The target is a bacterial YdhG-like domain-containing protein.

Target sequence: MKSREDYGDSAEQWFAALEEPLASLAAELRTLIQKAAPTASECIKWGVPVYEQSGPICSLRTAKNYIALQFHLSGTQLDDPDGLLEGSGKNMRHVKIHVSKEVKKRQFTGWIKQAAKANQQQD

Starting binder sequence: MSKTEKAVEKAKELLKKAEKSNPKEAKKLLEEIYEVVSEVPEDPDMPMTQILMKSARKILEEMLKVVPKLSPEQMSNLNEYFNELKEIFRLV

Predicted starting complex, target first:
Amino acid sequence: MKSREDYGDSAEQWFAALEEPLASLAAELRTLIQKAAPTASECIKWGVPVYEQSGPICSLRTAKNYIALQFHLSGTQLDDPDGLLEGSGKNMRHVKIHVSKEVKKRQFTGWIKQAAKANQQQD
Amino acid sequence: MSKTEKAVEKAKELLKKAEKSNPKEAKKLLEEIYEVVSEVPEDPDMPMTQILMKSARKILEEMLKVVPKLSPEQMSNLNEYFNELKEIFRLV
Repeated sequence: MKSREDYGDSAEQWFAALEEPLASLAAELRTLIQKAAPTASECIKWGVPVYEQSGPICSLRTAKNYIALQFHLSGTQLDDPDGLLEGSGKNMRHVKIHVSKEVKKRQFTGWIKQAAKANQQQD
Repeated sequence: MSKTEKAVEKAKELLKKAEKSNPKEAKKLLEEIYEVVSEVPEDPDMPMTQILMKSARKILEEMLKVVPKLSPEQMSNLNEYFNELKEIFRLV
């Protein structure tokens, strides 16, 4: 049993604590992730919602004016022809989403599926 | 190498040693990892770095409470913690 507040089995409190306009945006992204990776688990790790299928696929992080959709182990492997992904880490990349129209459903779905596939191949 | 990259590589090295050590040696190595992780600078372009380092420090604090109570045969009780730290250090 983990006694740390930054790990947990449920992300419901994290989403419930958000204020508008980010609450609706986060809910939209949550739905997109769940549809793209329907067998992935959702939990809290490192204080944020983390989606896992054979390891971390992606996570959500809030900032003052945006939500970041973050890709952990496969971020440099994702197809990003429009250069939407940011980050200088070894593997981790993210996209910042300020408003609903920035949610690129087809491209984000593709990234989530690619990350899930990459994790399966690493076992 | 950046200061963050150097710190993470050192933390990985120390973690491998701690995993193979008896509780007394592991305690010293875990304390050193805690110091190394605490020195990682904030990166405004990668704010997840500090979020991960804060999480790693919390895991290390829990391990440091447990490890003095372990016999050498009980070091495997820390396996989940070791795996969590390995995951964090791979993400940075």

All structures and binding changes described here are computational predictions, not laboratory measurements.

## Design 1

The starting binder, which serves as the first parent, receives Leu52Lys, Ser55Met, Glu62Gln and Glu84Ile. The result is predicted to bind far worse.

In the parent, Leu52 and Ser55 on helix 3 lie against target Trp46, and Ser55 hydrogen-bonds to target Asp6. Binder Glu62 hydrogen-bonds to target Ser3, while Glu84 on helix 4 forms a salt bridge with target Arg4. The mutant cannot be placed reliably, so its contacts are unknown. A new charge beside the tryptophan and the loss of polar pairings are both plausible causes.

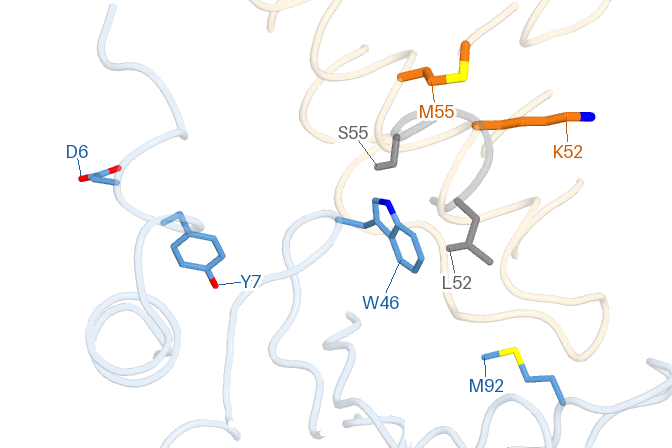
Ser55Met and Leu52Lys near target Asp6, Tyr7, Trp46 and Met92, with old side chains in gray, new ones in orange and target residues in blue. Dashes in these pictures mark polar contacts in a single prediction; only those that persist from model to model count as bonds in the text.

## Design 2

Together, Asp43Ala, Ser55Phe, Ile59Met and Glu80Arg are expected to reduce affinity sharply.

Binder Phe55 still rests on target Asp6 and Trp46, but it lacks the hydroxyl for serine's hydrogen bond. Met59 gives up isoleucine's contact with target Arg4 and only grazes target Tyr7. Positions 43 and 80 have little contact before or after. Elsewhere, binder Met46 loses target Gly87 and Met92, and binder Ile51 loses target Trp46, suggesting that the mutations disturb the fit beyond their own sites.

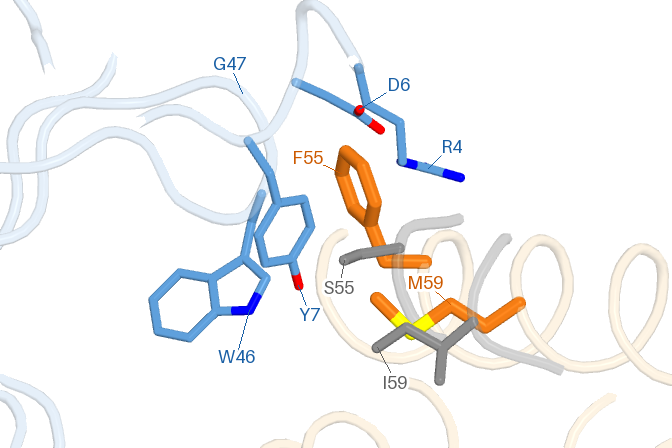
Ser55Phe and Ile59Met, shown with target Arg4, Asp6, Tyr7 and Trp46.

## Design 3

This design combines Pro47Gln, Leu52Val, Glu62Val and Ile88Leu, and is predicted to bind much worse than the parent.

The parent's Pro47 sits against target Arg61, its Glu62 against target Arg4, and both Leu52 and Ile88 against target Trp46. No dependable complex emerges for the mutant. Val52 and Leu88 keep the hydrophobic character but change the shape offered to the tryptophan, though their effect cannot be separated from that of the other mutations.

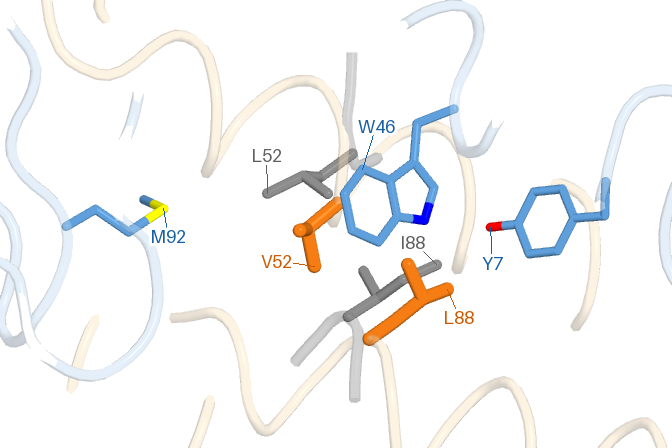
Ile88Leu and Leu52Val beside target Tyr7, Trp46 and Met92.

## Design 4

Ile88Gln alone is predicted to diminish binding greatly.

Ile88 extends from binder helix 4 onto target Trp46, and with glutamine there the binder has no well-defined position on the target. A branched hydrocarbon suits the broad surface of an indole ring, whereas an amide is costly to bury without hydrogen-bond partners. The likely lesson is that the interface depends on this nonpolar contact.

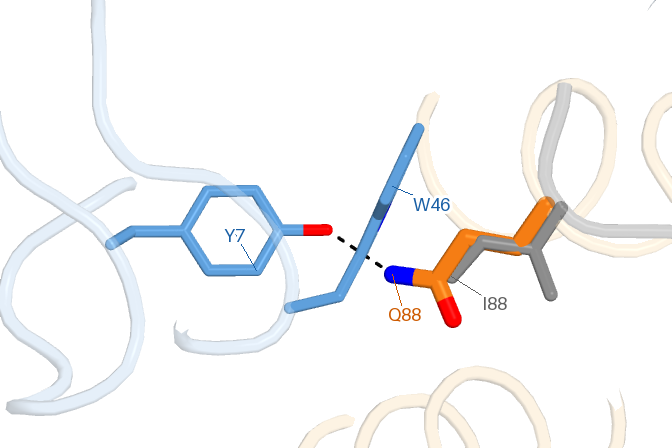
Ile88Gln with target Tyr7 and Trp46.

## Design 5

With Met46Leu, Ser55Met, Ile59Leu and Glu80Asp, the binder is predicted to bind far worse.

In the parent, the loop residue Met46 lies along target Gly87, Gly89 and Met92. A flexible methionine may follow this glycine-rich surface better than a shorter, branched leucine. Ser55Met also removes the hydroxyl that bonds to target Asp6. The mutant's placement is too uncertain to distinguish these explanations.

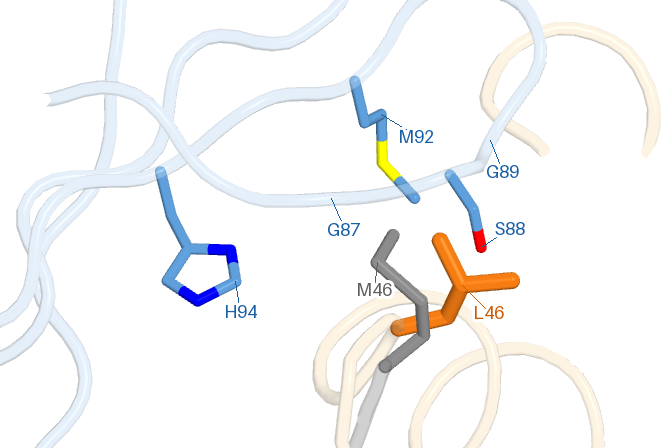
Binder Met46Leu beside target Gly87, Ser88, Gly89, Met92 and His94.

## Design 6

Lys65Glu is expected to leave affinity about the same.

Neither lysine nor glutamate at this helix 3 position makes a lasting contact with the target, which is consistent with a neutral charge reversal. The parent stays as it is.

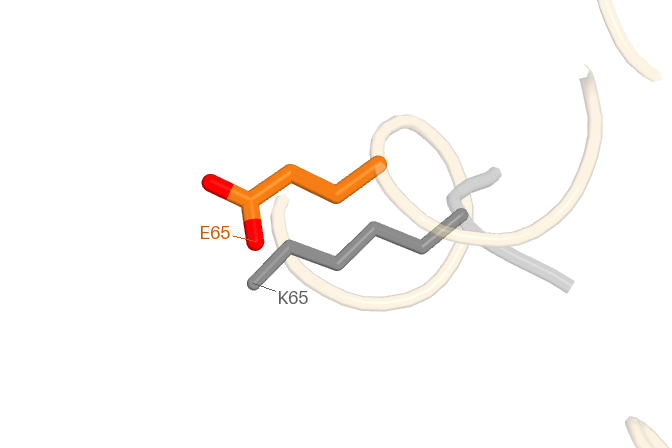
Lys65Glu on the binder, with no target residue near enough to draw.

## Design 7

Met63Gly makes no appreciable difference to predicted binding.

Position 63, also on binder helix 3, has no persistent target contact with either residue. Glycine generally destabilizes helices, so this result need not mean the mutation is harmless to the fold. It is not carried forward.

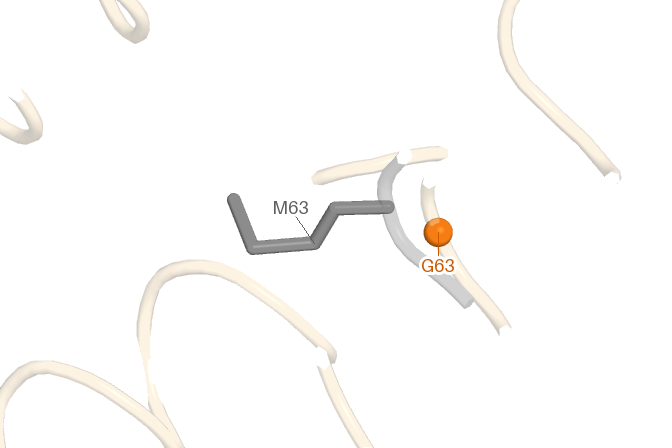
Met63Gly on the binder, with no target residue within drawing range.

## Design 8

Glu62Tyr, Glu84Pro, Ile88Thr and Leu91Tyr are jointly predicted to diminish binding severely.

The parent's Leu91 nestles among target Trp46, His72 and Leu73, with Ile88 sharing the tryptophan, and both glutamates engage target Arg4. The mutant yields no trustworthy binding geometry. Threonine adds polarity at a nonpolar contact, Tyr91 may be too bulky, and proline may distort helix 4.

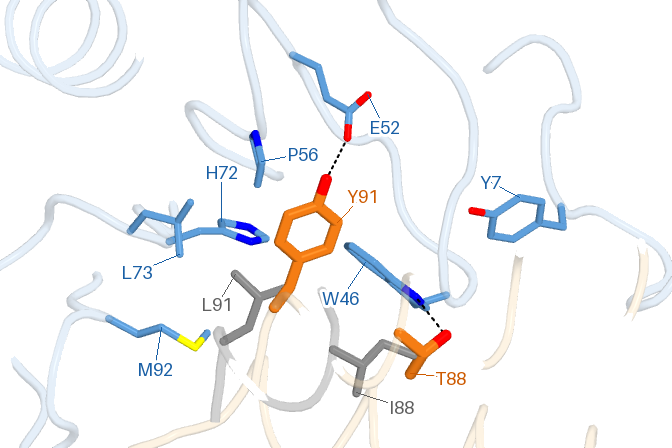
Leu91Tyr and Ile88Thr among target residues including Trp46, Pro56, His72 and Leu73.

## Design 9

The next mutations are Pro47Tyr, Tyr81Glu, Ile88Tyr and Leu91Thr. They are expected to reduce affinity by a wide margin.

Binder Tyr81 only brushes target Arg4 in the parent, but Pro47 meets target Arg61, and Ile88 and Leu91 both meet target Trp46. The new contacts cannot be established. Enlarging one of the tryptophan's partners while shrinking the other could spoil the fit around the ring.

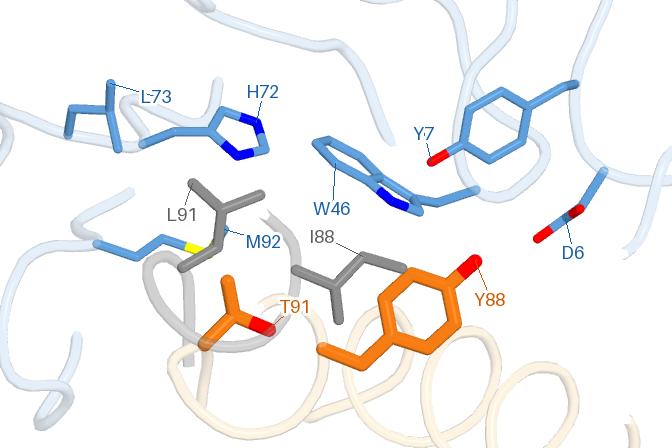
Leu91Thr and Ile88Tyr, shown with target Tyr7, Trp46, His72 and Leu73.

## Design 10

A design carrying Ile59Trp, Glu87Lys, Arg90Gly and Leu91Pro is predicted to bind far worse.

In the parent, Glu87 forms a salt bridge with target Lys45 while lying near the like-charged target Glu52, and Arg90 leans on target Leu73. Lysine at 87 could relieve one repulsion only to create another. Adjacent glycine and proline may also unravel the end of helix 4, although there is no reliable mutant complex to check this against.

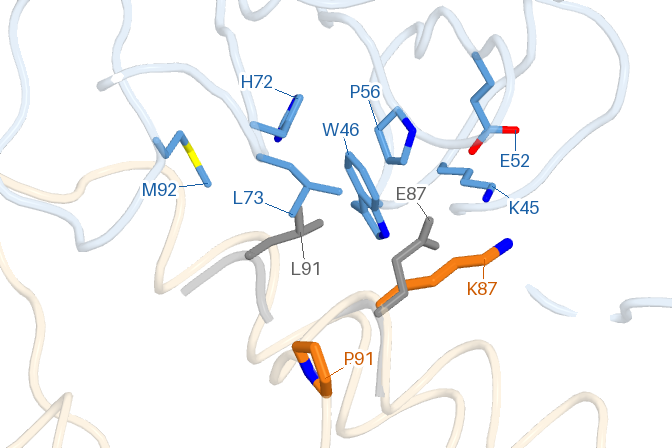
Leu91Pro and Glu87Lys overlaid on the parent's pose, near target Lys45, Trp46, Glu52 and Leu73.

## Design 11

Lys58Arg leaves predicted binding essentially unchanged.

Binder Lys58 forms a salt bridge with target Glu5. Arginine preserves the bridge and adds some packing against the same residue, apparently to little benefit. The parent keeps its lysine.

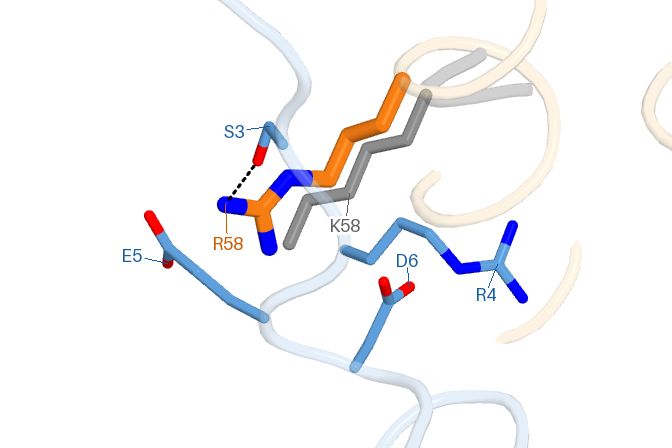
Lys58Arg alongside target Ser3, Arg4, Glu5 and Asp6.

## Design 12

Ala7Asn, Lys24Glu, Met63Ile and Glu84Met together are predicted to boost binding. This design becomes the parent, with all four mutations carried forward.

Of these positions, only 84 is in steady contact with the target. Glutamate's salt bridge to target Arg4 gives way to methionine packing against target Arg4 and Tyr7. A long, flexible nonpolar side chain can suit both an arginine's hydrocarbon stem and an aromatic ring. That makes Met84 a plausible source of the gain, but it is not tested alone, and the shorter Ile84 belongs to an unfavorable combination in design 1.

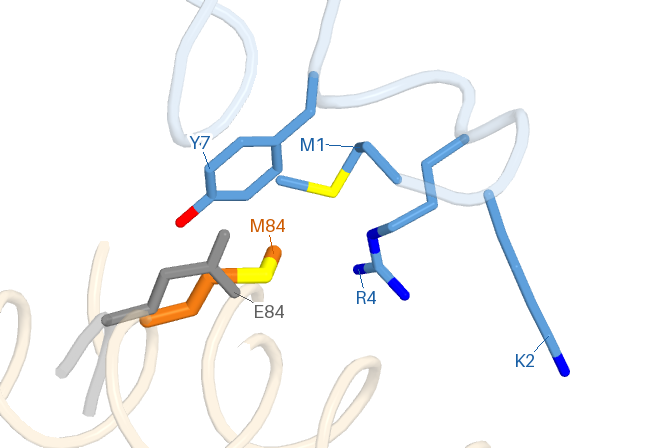
Glu84Met with target Met1, Lys2, Arg4 and Tyr7.

## Design 13

On the new parent, the binder mutations Glu5Gln, Pro47Tyr, Ile88Trp and Arg90Leu are expected to reduce affinity greatly.

Binder Glu5 hardly reaches target Lys90, whereas Pro47, Ile88 and Arg90 rest on target Arg61, Trp46 and Leu73, respectively. The mutant finds no convincing orientation. Tryptophan at 88 is hydrophobic but may be too large for the space that isoleucine fills.

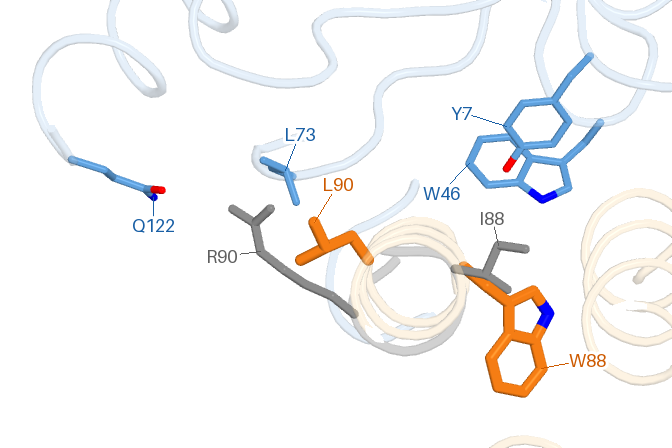
Ile88Trp and Arg90Leu near target Tyr7, Trp46, Leu73 and Gln122.

## Design 14

Introducing Ser55Ala, Lys58Tyr, Ile88Glu and Leu91Glu gives a design predicted to bind much worse.

Its contacts are unresolved, but in the parent's arrangement carboxylates would replace the hydrocarbons against target Trp46, probably at a high cost in shedding water. Ala55 also cannot keep the side-chain hydrogen bond to target Asp6. Lys58 only skims that aspartate in this parent, so it has little contact to lose.

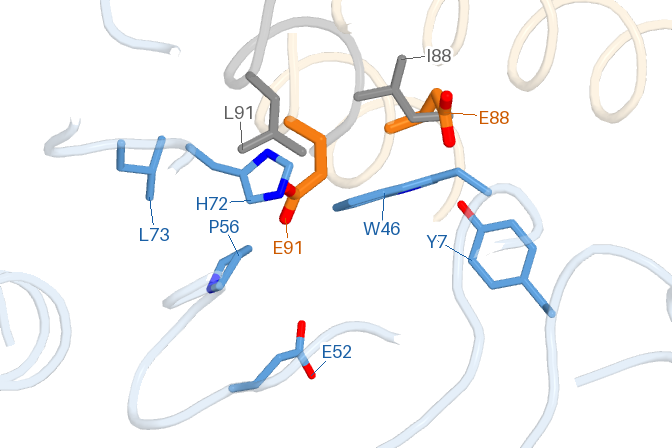
Leu91Glu and Ile88Glu superimposed on the parent's pose, with target Trp46, Glu52, His72 and Leu73.

## Design 15

Lys65Glu, now applied to design 12, is expected to enhance affinity. It is carried forward into the new parent.

Binder residue 65 makes no steady target contact before or after, so the contacts do not explain the gain. The same mutation is neutral in design 6, which suggests that its predicted effect depends on the rest of the sequence.

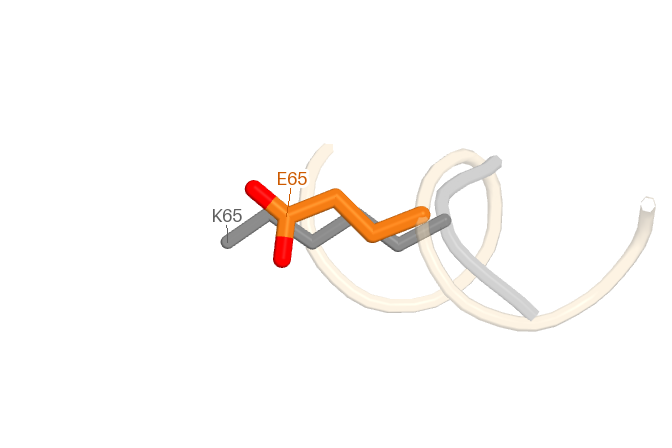
Lys65Glu on the binder, with no target residue close enough to show.

## Design 16

The single mutation Glu62Tyr is predicted to diminish binding sharply.

In this parent, Glu62 lies against target Arg4 and forms a salt bridge with it. Tyrosine keeps no stable contact with the target. Losing both the charge pairing and the packing is the likely cause, perhaps more so now that binder position 84 no longer offers the arginine a carboxylate.

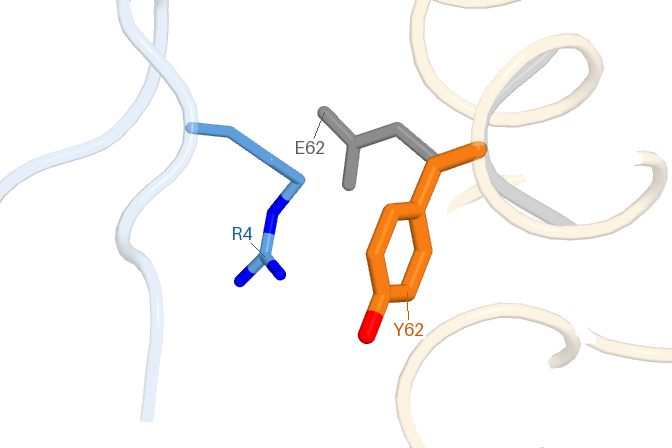
Glu62Tyr and target Arg4.

## Design 17

Ser55Tyr, Lys58Tyr, Tyr81Asn and Glu87Val are made together, and the design is predicted to bind far worse.

The parent's Tyr81 now rests on target Met1, while Ser55 and Glu87 retain their bonds to target Asp6 and Lys45. The mutant cannot be positioned with confidence. Tyr55 may crowd target Trp46, Asn81 offers less packing surface, and Val87 cannot form a salt bridge, so several losses may add up.

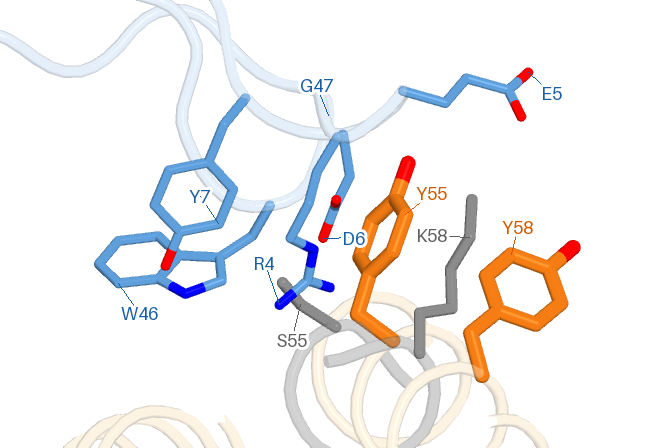
Ser55Tyr and Lys58Tyr near target Arg4, Glu5, Asp6 and Trp46.

## Design 18

The binder mutations Glu5Arg, Met84Gln, Glu87Val and Ile88Ala are expected to reduce affinity steeply.

No reliable complex is available for comparison. Judging from the parent, Ala88 would withdraw most of a side chain from target Trp46, Gln84 would bring polarity to the contact with target Arg4 and Tyr7, and Val87 would forfeit the bridge to target Lys45. None can be singled out.

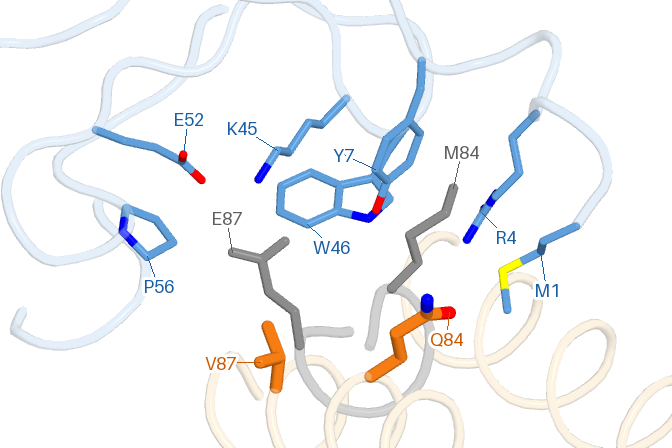
Glu87Val and Met84Gln with target Arg4, Tyr7, Lys45 and Glu52.

## What the predictions favor

The best design overall is design 15, which is predicted to bind far better than the starting binder. It carries Ala7Asn, Lys24Glu, Met63Ile, Lys65Glu and Glu84Met.

Final binder sequence: MSKTEKNVEKAKELLKKAEKSNPEEAKKLLEEIYEVVSEVPEDPDMPMTQILMKSARKILEEILEVVPKLSPEQMSNLNEYFNMLKEIFRLV

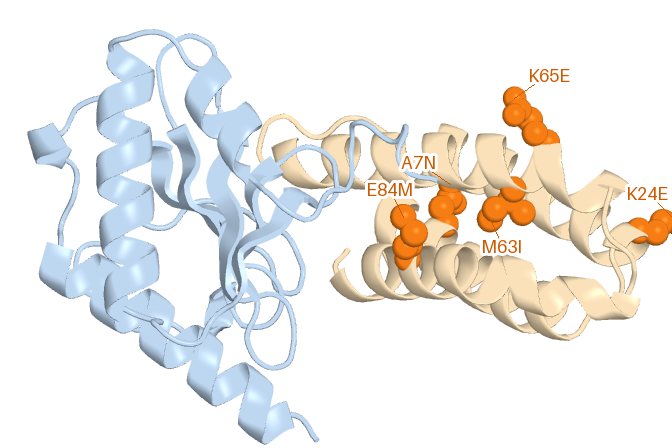
The final complex, with the target in pale blue, the binder in pale orange and side chains that differ from the start as orange spheres.

The predictions favor a nonpolar cradle around target Trp46, built from binder Met48 and Leu52 on helix 3 and Ile88 and Leu91 on helix 4. Isoleucine at 88 has the clearest support: glutamine alone is strongly disfavored, and every combination that replaces it also fares poorly. Beside the cradle, the small Ser55 touches the ring while hydrogen-bonding to target Asp6. Binder Met46 covers the target's Gly87 to Met92 loop, and Pro47 and Ile51 meet target Arg61. Preferences at these positions, other than 88, rest on modelled contacts or combined mutations.

At the target's N-terminus, the favored arrangement pairs an acidic binder Glu62 with target Arg4 and surrounds it with packing: Met84 on target Arg4 and Tyr7, Ile59 on Tyr7, and Tyr81 on target Met1. Further along helix 4, Glu87 pairs with target Lys45, and Arg90 lies on target Leu73 and hydrogen-bonds to target Gln122. Positions without target contacts, such as 65, leave room for variation and can improve predicted binding.

The predictions argue most directly against making position 88 polar or trading the glutamate at 62 for an aromatic residue. With less certainty, they also disfavor charges or bulky rings around target Trp46, loss of the Ser55 hydroxyl or the Glu87 carboxylate, and proline in helix 4.